# An antibody against the RNA-binding domain of fly Adar, swap by swap

The surface this antibody covers is made of helices, nearby loops and a little of one strand, where lysines and arginines border a small hydrophobic patch and a polar N-terminal stretch. It belongs to the DRBM domain of the double-stranded RNA-specific editase Adar from Drosophila melanogaster.

Target sequence: QPKNTVAMLNELRHGLIYKLESQTGPVHAPLFTISVEVDGQKYLGQGRSKKVARIEAAATALRSFIQ

Starting antibody Fv: VH: EVQLVESGGGLVQPGGSLRLSCAASGFTFSKYYMNWVRQAPGKGLEWVGEIESELDGSTTHYAESVKGRFTISRDDSKNSLYLQMNSLKTEDTAVYYCARELDYFVDPSVEGFGLDPWGQGTTVTVSS VL: DIVMTQTPLSLSVTPGQPASISCKSSQSLRFDPGNYLLNWVLQKPGQSPQRLIYEGSNRVSGVPDRFSGSGSGTDFTLKISRVEAEDVGVYYCMQNKHHPTFGQGTKLEIK

All structures and outcomes here come from a prediction model, and none has been measured. Residues are numbered sequentially along each chain, not by an antibody scheme. Each mutant is built from and compared with the parent sequence, meaning the best design so far.

## Mutant 1

What happens with heavy-chain Tyr33Asp and Phe105Leu plus light-chain Phe31Tyr and Lys97Met?

Result: Predicted affinity decreases, and the parent sequence stays. Heavy-chain Leu105 meets the same target residues as the phenylalanine (Val6, Tyr18, Arg54 and Ile55), while heavy-chain Asp33 gives up a faint contact with target Lys50 and Arg54. Light-chain Tyr31 and Met97 add hydrogen bonds to target Asn4 and Ser49, respectively, but heavy-chain Tyr104 loses its hold on Asn4. No single swap can be blamed.

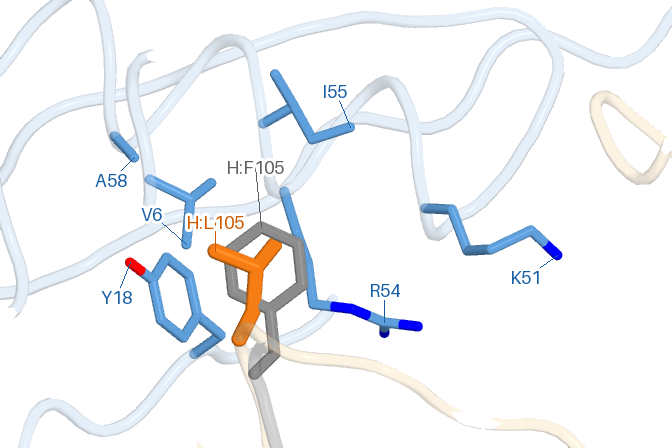
Heavy-chain Phe105Leu, with the old side chain in gray, the new one in orange, and target residues including Val6, Tyr18, Arg54 and Ile55 in blue. Each close-up shows one of several predicted models, with close polar atoms joined by dashes; the text follows the consensus of the predictions, so the two can differ.

## Mutant 2

How do heavy-chain Tyr104Thr and Phe113Glu fare alongside light-chain Asn58Asp and Asn96Gln?

Result: Computed binding goes down sharply, and the swaps are dropped. In the parent sequence, heavy-chain Tyr104 lies against target Asn4 and Val6, and heavy-chain Phe113 against target Lys51 and Ile55. Removing both rings plausibly uncovers hydrophobic surface, but the model cannot place this mutant reliably, so its contacts are unknown.

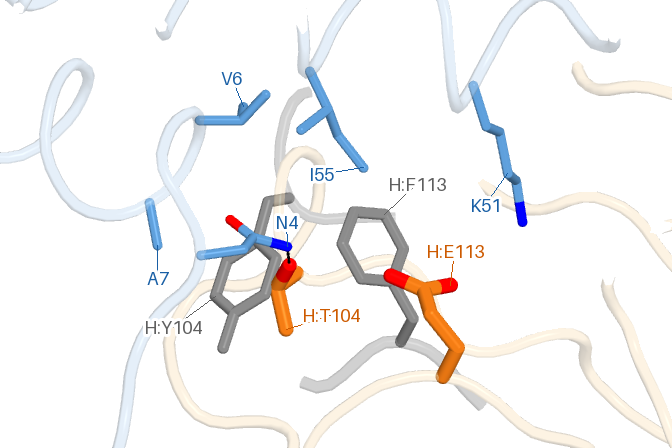
Heavy-chain Tyr104Thr and Phe113Glu with target Asn4, Val6, Lys51 and Ile55.

## Mutant 3

What about heavy-chain Phe105Tyr with light-chain Asp32Tyr, Pro33Met and Lys97Tyr?

Result: By the model, this mutant is far less likely to bind, and it is set aside. No trustworthy complex emerges. Possible causes include a hydroxyl entering the largely hydrophobic site of heavy-chain Phe105, and the loss of light-chain Asp32, which hydrogen-bonds to target Thr5.

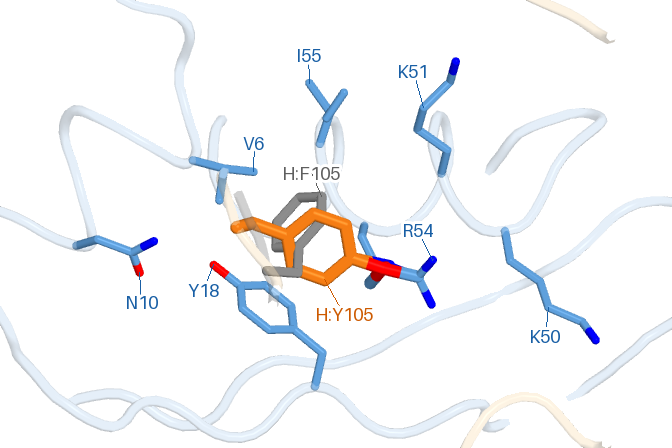
Heavy-chain Phe105Tyr with target Val6, Tyr18, Arg54 and Ile55.

## Mutant 4

What does light-chain Asp32Met do alone?

Result: The swap is predicted to impair binding, so aspartate stays. Aspartate hydrogen-bonds to the backbone and side chain of target Thr5. Methionine rests against target Thr5 and Ala59 without those bonds. A carboxylate suits the exposed backbone amides at the start of a helix, and nonpolar contact is apparently a poor substitute.

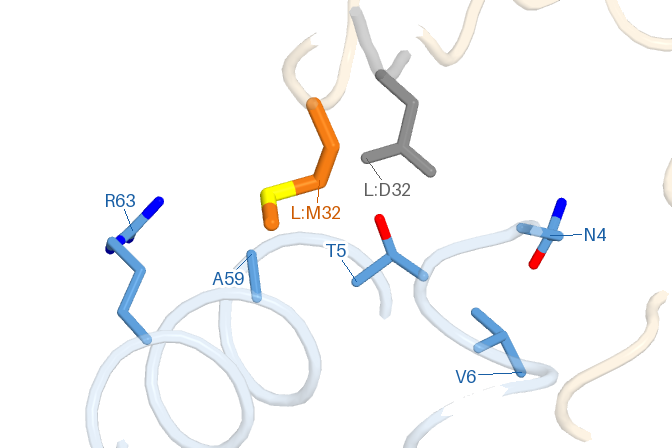
Light-chain Asp32Met with target Asn4, Thr5 and Ala59.

## Mutant 5

What follows from heavy-chain Asp56Trp with light-chain Asn58Thr and Asn96Trp?

Result: Predicted affinity decreases greatly, and the parent sequence stands. The swaps remove heavy-chain Asp56, which forms a salt bridge with target Arg54, and light-chain Asn96, which has a backbone hydrogen bond with target Lys51. Lost charge pairing and added bulk may both hurt, though the modelled complex is too uncertain to tell.

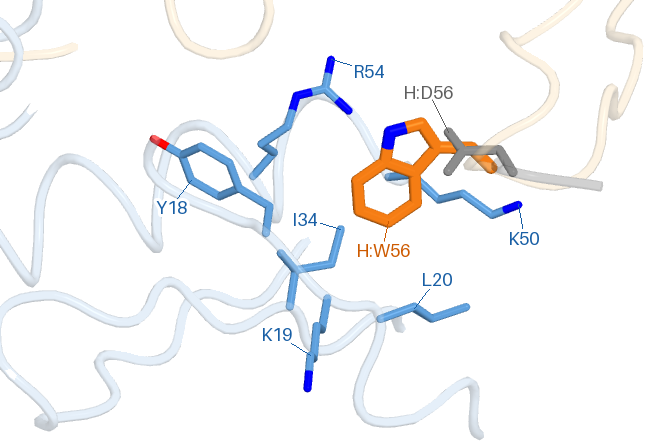
Heavy-chain Asp56Trp with target Tyr18, Lys50 and Arg54.

## Mutant 6

How does the antibody respond to heavy-chain Tyr33Asp, Gly57Asp, Leu102Ile and Phe105Leu?

Result: Computed binding goes down, and nothing is kept. Heavy-chain Asp33, Asp57 and Ile102 make no lasting target contact, so the added acids find no partner on this basic surface. Heavy-chain Leu105 keeps the ring's neighbours, though it may fill the space less well. Heavy-chain Tyr104 again lets go of target Asn4.

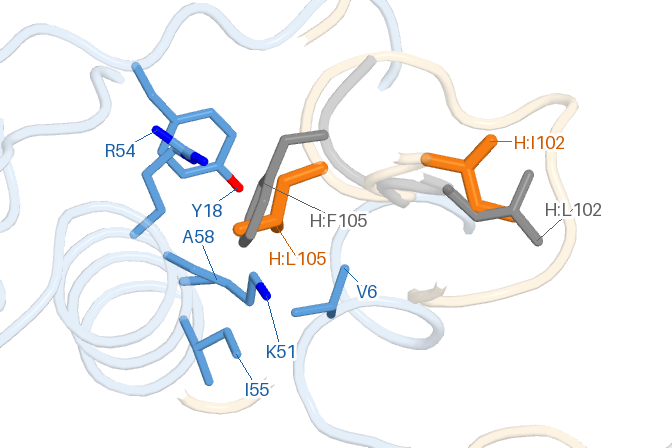
Heavy-chain Phe105Leu and Leu102Ile with target Val6, Tyr18, Arg54 and Ile55.

## Mutant 7

What comes of heavy-chain Val110Ala with light-chain Pro33Ile and Pro100Val?

Result: Predicted affinity increases, and all three swaps enter the parent sequence. Light-chain Pro33 only grazes target Pro2, and none of the new residues contacts the target steadily. The contacts do not explain the gain; a change in loop shape or flexibility is one possibility.

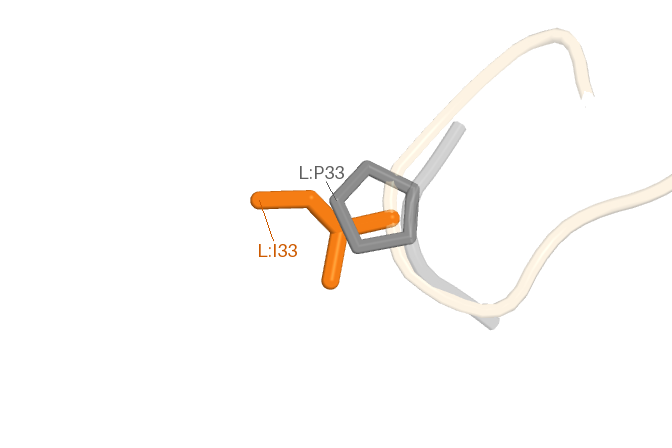
Light-chain Pro33Ile, with no target residue near enough to draw.

## Mutant 8

What is the effect of heavy-chain Leu55Ala and Phe105Ala with light-chain Phe31Tyr and Asn35Gly?

Result: The model makes this mutant less likely to bind, and it is discarded. Heavy-chain Ala105 no longer reaches target Ile55. Light-chain Gly35 loses the asparagine's hydrogen bond to target Gln1 and most of its contact with target Asn4. Light-chain Tyr31 adds a hydrogen bond to that same Asn4, seemingly too little to compensate.

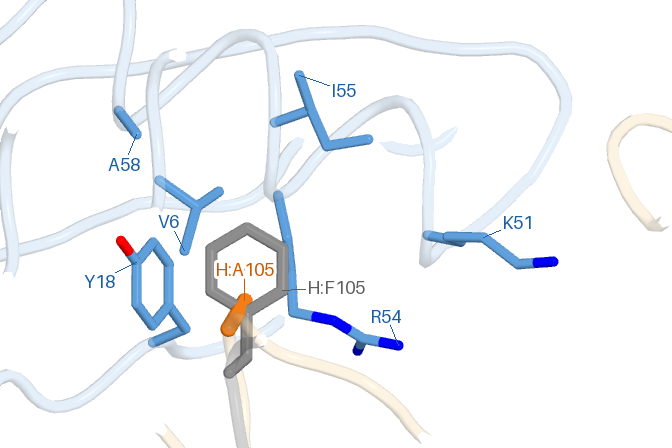
Heavy-chain Phe105Ala with target Val6, Tyr18, Arg54 and Ile55.

## Mutant 9

How does light-chain Phe31Trp fare?

Result: Computed binding goes down, so phenylalanine stays. Either ring lies against target Asn4 and Ile55. With tryptophan, however, light-chain Asn35 and Glu55 lose contacts with target Asn4, and light-chain Asp32 sits less snugly against target Thr5. In these surroundings, the larger ring seems to unsettle its neighbours.

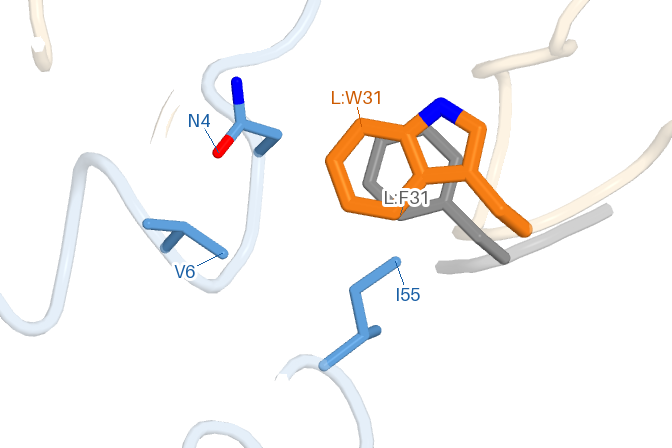
Light-chain Phe31Trp with target Asn4, Val6 and Ile55.

## Mutant 10

What does light-chain Asn58Leu change?

Result: Predicted affinity decreases, and the swap is dropped. Asparagine sits against target Gln1, which leucine only brushes. A polar side chain may suit this polar end of the target better. Farther off, heavy-chain Tyr104 loses contact with target Val6, as does light-chain Leu37 with target Lys51.

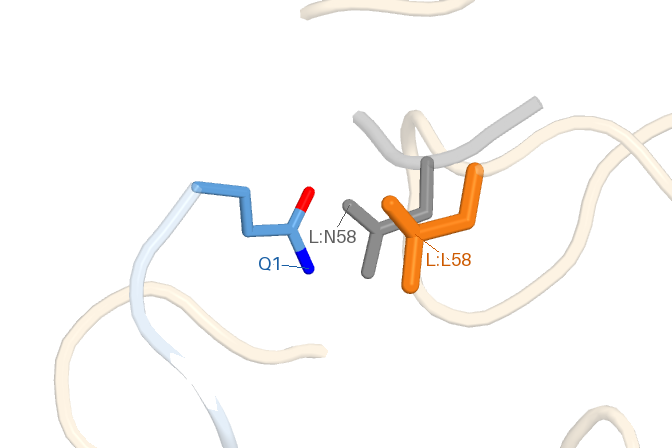
Light-chain Asn58Leu with target Gln1.

## Mutant 11

What happens when heavy-chain Tyr33Gln joins light-chain Asp32Thr, Gly34Thr and Lys97Tyr?

Result: The combination is predicted to impair binding and is not kept. The antibody shifts on the target. Light-chain Thr32 hydrogen-bonds to target Glu56 instead of Thr5, while light-chain Thr34 settles against target Asn4 and Thr5. Light-chain Phe31 and Asn35 no longer rest on target Asn4, and the new arrangement apparently fails to repay these losses.

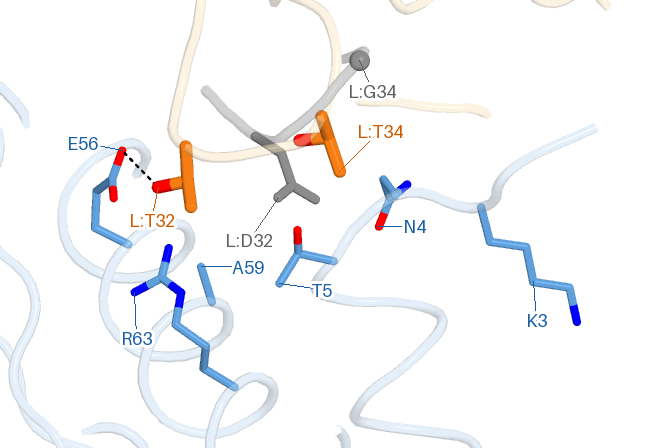
Light-chain Asp32Thr and Gly34Thr, with the old binder overlaid on the new pose, near target Asn4, Thr5, Glu56 and Ala59.

## Mutant 12

What is the effect of light-chain Asp32His?

Result: Binding becomes less likely, by the model, and aspartate remains. Histidine still hydrogen-bonds to target Thr5, but loses the bond to its backbone and the contact with target Asn4. Together with the methionine mutant, this suggests that the backbone bond is an important part of what aspartate offers.

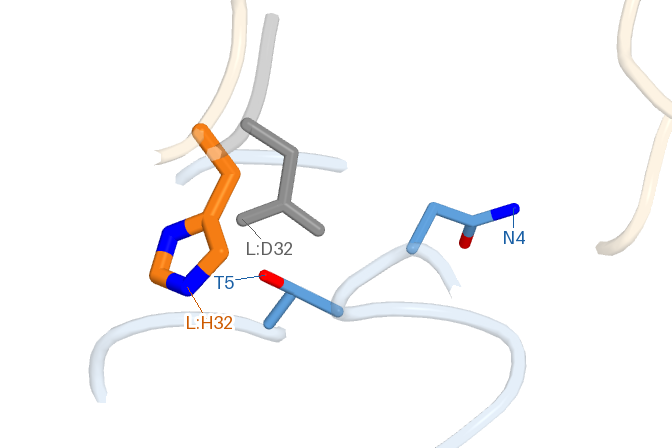
Light-chain Asp32His with target Asn4 and Thr5.

## Mutant 13

What does light-chain Leu37Phe do?

Result: Computed binding goes up, and the swap joins the parent sequence. Leucine touches target Lys51, whereas phenylalanine also reaches target Ile55. Heavy-chain Tyr104 regains close contact with target Asn4 as well. The gain belongs to this one swap, probably because the ring covers more of the hydrophobic patch.

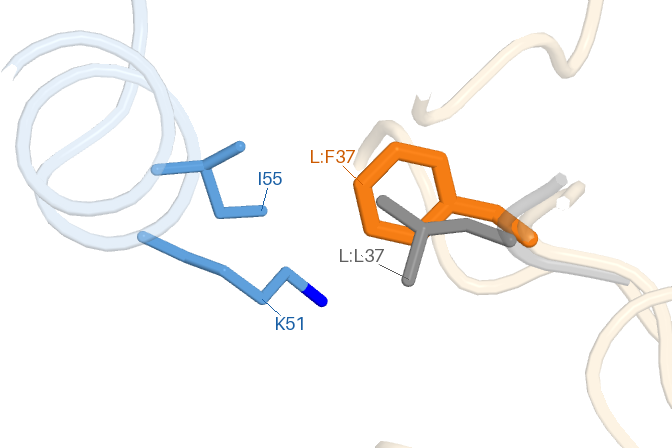
Light-chain Leu37Phe with target Lys51 and Ile55.

## Mutant 14

What about heavy-chain Leu102Pro with light-chain Arg30Ser, Phe31Trp and Lys97Gln?

Result: The set is predicted to improve binding, and all four swaps carry forward. Light-chain Trp31 keeps the phenylalanine's contacts with target Asn4, Val6 and Ile55 and adds a hydrogen bond to target Thr5, though light-chain Phe37 parts from target Lys51. The other swapped positions make little or no contact, but shedding two positive charges may help near a basic surface. Tryptophan alone lowers predicted affinity in mutant 9, so its value may depend on light-chain Phe37 or the accompanying swaps, and it cannot be singled out for credit.

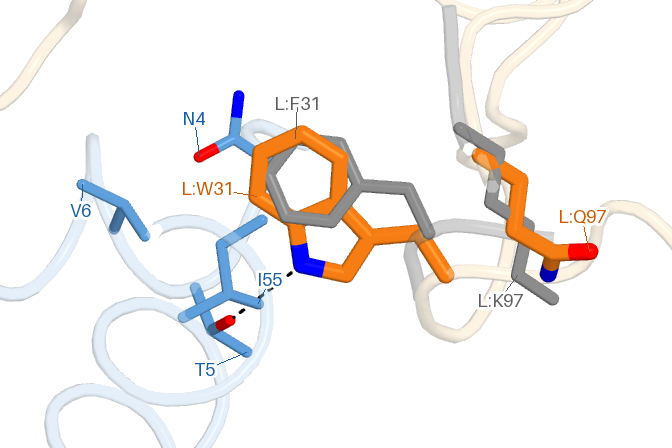
Light-chain Phe31Trp and Lys97Gln with target Asn4, Thr5, Val6 and Ile55.

## Mutant 15

What follows from light-chain Trp31Thr?

Result: Predicted affinity decreases steeply, so tryptophan stays. Threonine holds none of the ring's contacts with target Asn4, Thr5, Val6 and Ile55. The antibody moves, and light-chain Asp32 loses its hydrogen bonds to target Thr5. The large ring appears to seat this loop.

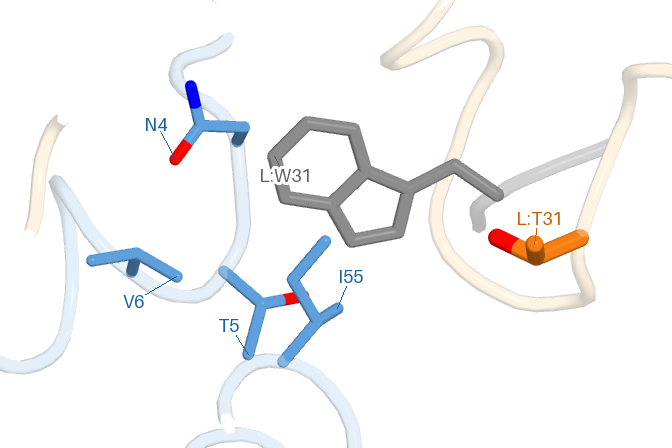
Light-chain Trp31Thr with target Asn4, Thr5, Val6 and Ile55.

## Mutant 16

How does light-chain Trp31Tyr compare?

Result: By the model, this mutant is much less likely to bind, and the parent sequence is unchanged. Tyrosine still meets target Asn4 and Ile55, but misses target Val6 and the hydrogen bond to Thr5. The reach and ring NH of tryptophan seem to matter here, beyond simply being aromatic.

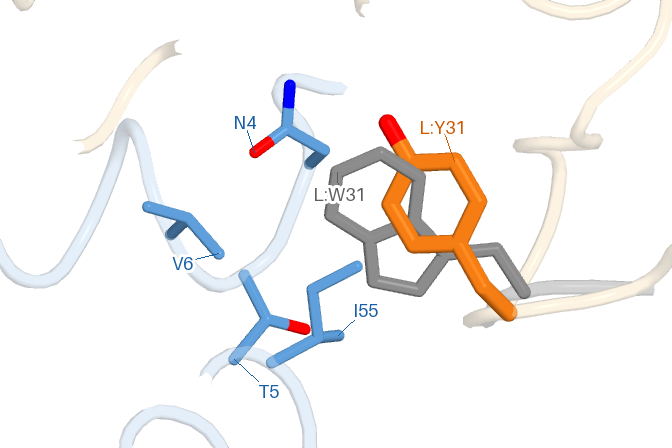
Light-chain Trp31Tyr with target Asn4, Thr5, Val6 and Ile55.

## Mutant 17

What comes of heavy-chain Gly57Ser?

Result: Computed binding is essentially unchanged, and glycine is retained. Neither residue has a stable contact with the target. Light-chain Gly34 and Asn35 pick up hydrogen bonds to target Gln1, with no evident benefit.

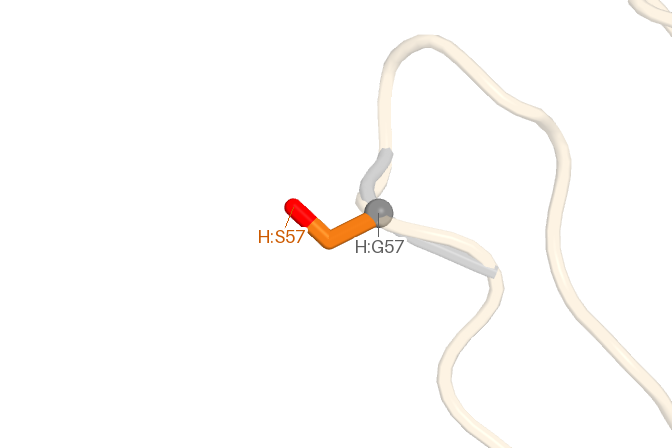
Heavy-chain Gly57Ser, with no target residue near enough to draw.

## Which design comes out best?

Mutant 14 does, with a predicted affinity far above that of the start and a confidently modelled interface. It carries heavy-chain Leu102Pro and Val110Ala, and light-chain Arg30Ser, Phe31Trp, Pro33Ile, Leu37Phe, Lys97Gln and Pro100Val.

Final sequence: VH: EVQLVESGGGLVQPGGSLRLSCAASGFTFSKYYMNWVRQAPGKGLEWVGEIESELDGSTTHYAESVKGRFTISRDDSKNSLYLQMNSLKTEDTAVYYCAREPDYFVDPSAEGFGLDPWGQGTTVTVSS VL: DIVMTQTPLSLSVTPGQPASISCKSSQSLSWDIGNYFLNWVLQKPGQSPQRLIYEGSNRVSGVPDRFSGSGSGTDFTLKISRVEAEDVGVYYCMQNQHHVTFGQGTKLEIK

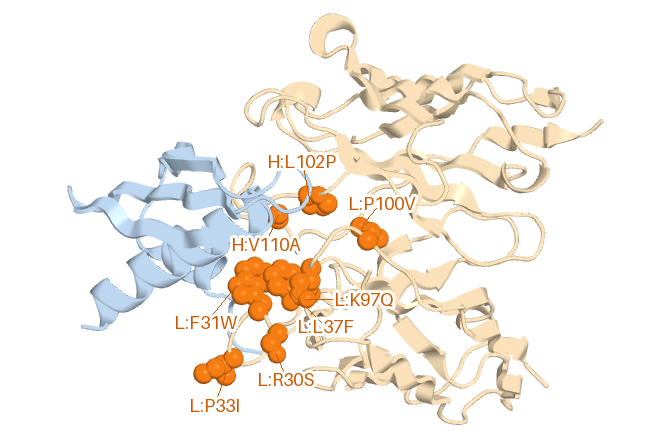
The whole final complex, with the target in pale blue, the binder in pale orange, and side chains that differ from the start as orange spheres.

## What does this target want from a binder?

The predictions favor aromatic cover over the patch around target Val6 and Ile55, supplied by heavy-chain Tyr104, Phe105 and Phe113 and light-chain Trp31 and Phe37. Single swaps support light-chain Phe37 over leucine and, in the final setting, light-chain Trp31 over tyrosine or threonine. The heavy-chain rings are changed only in groups, so their individual worth is less certain.

At the target's N-terminal stretch, the predictions favor well-placed polar groups: above all light-chain Asp32 against target Thr5, with light-chain Asn35 and Glu55 around target Asn4. On the basic side, heavy-chain Glu52, Asp56 and Glu101 pair with target Lys50, Arg54 and Lys51, respectively.

The model disfavors replacing light-chain Asp32 or putting leucine at light-chain position 58. It also disfavors combinations that shrink the central rings or trade a paired acid for bulk. An extra hydrogen bond or acid seems to offer little when established contacts are lost along the way.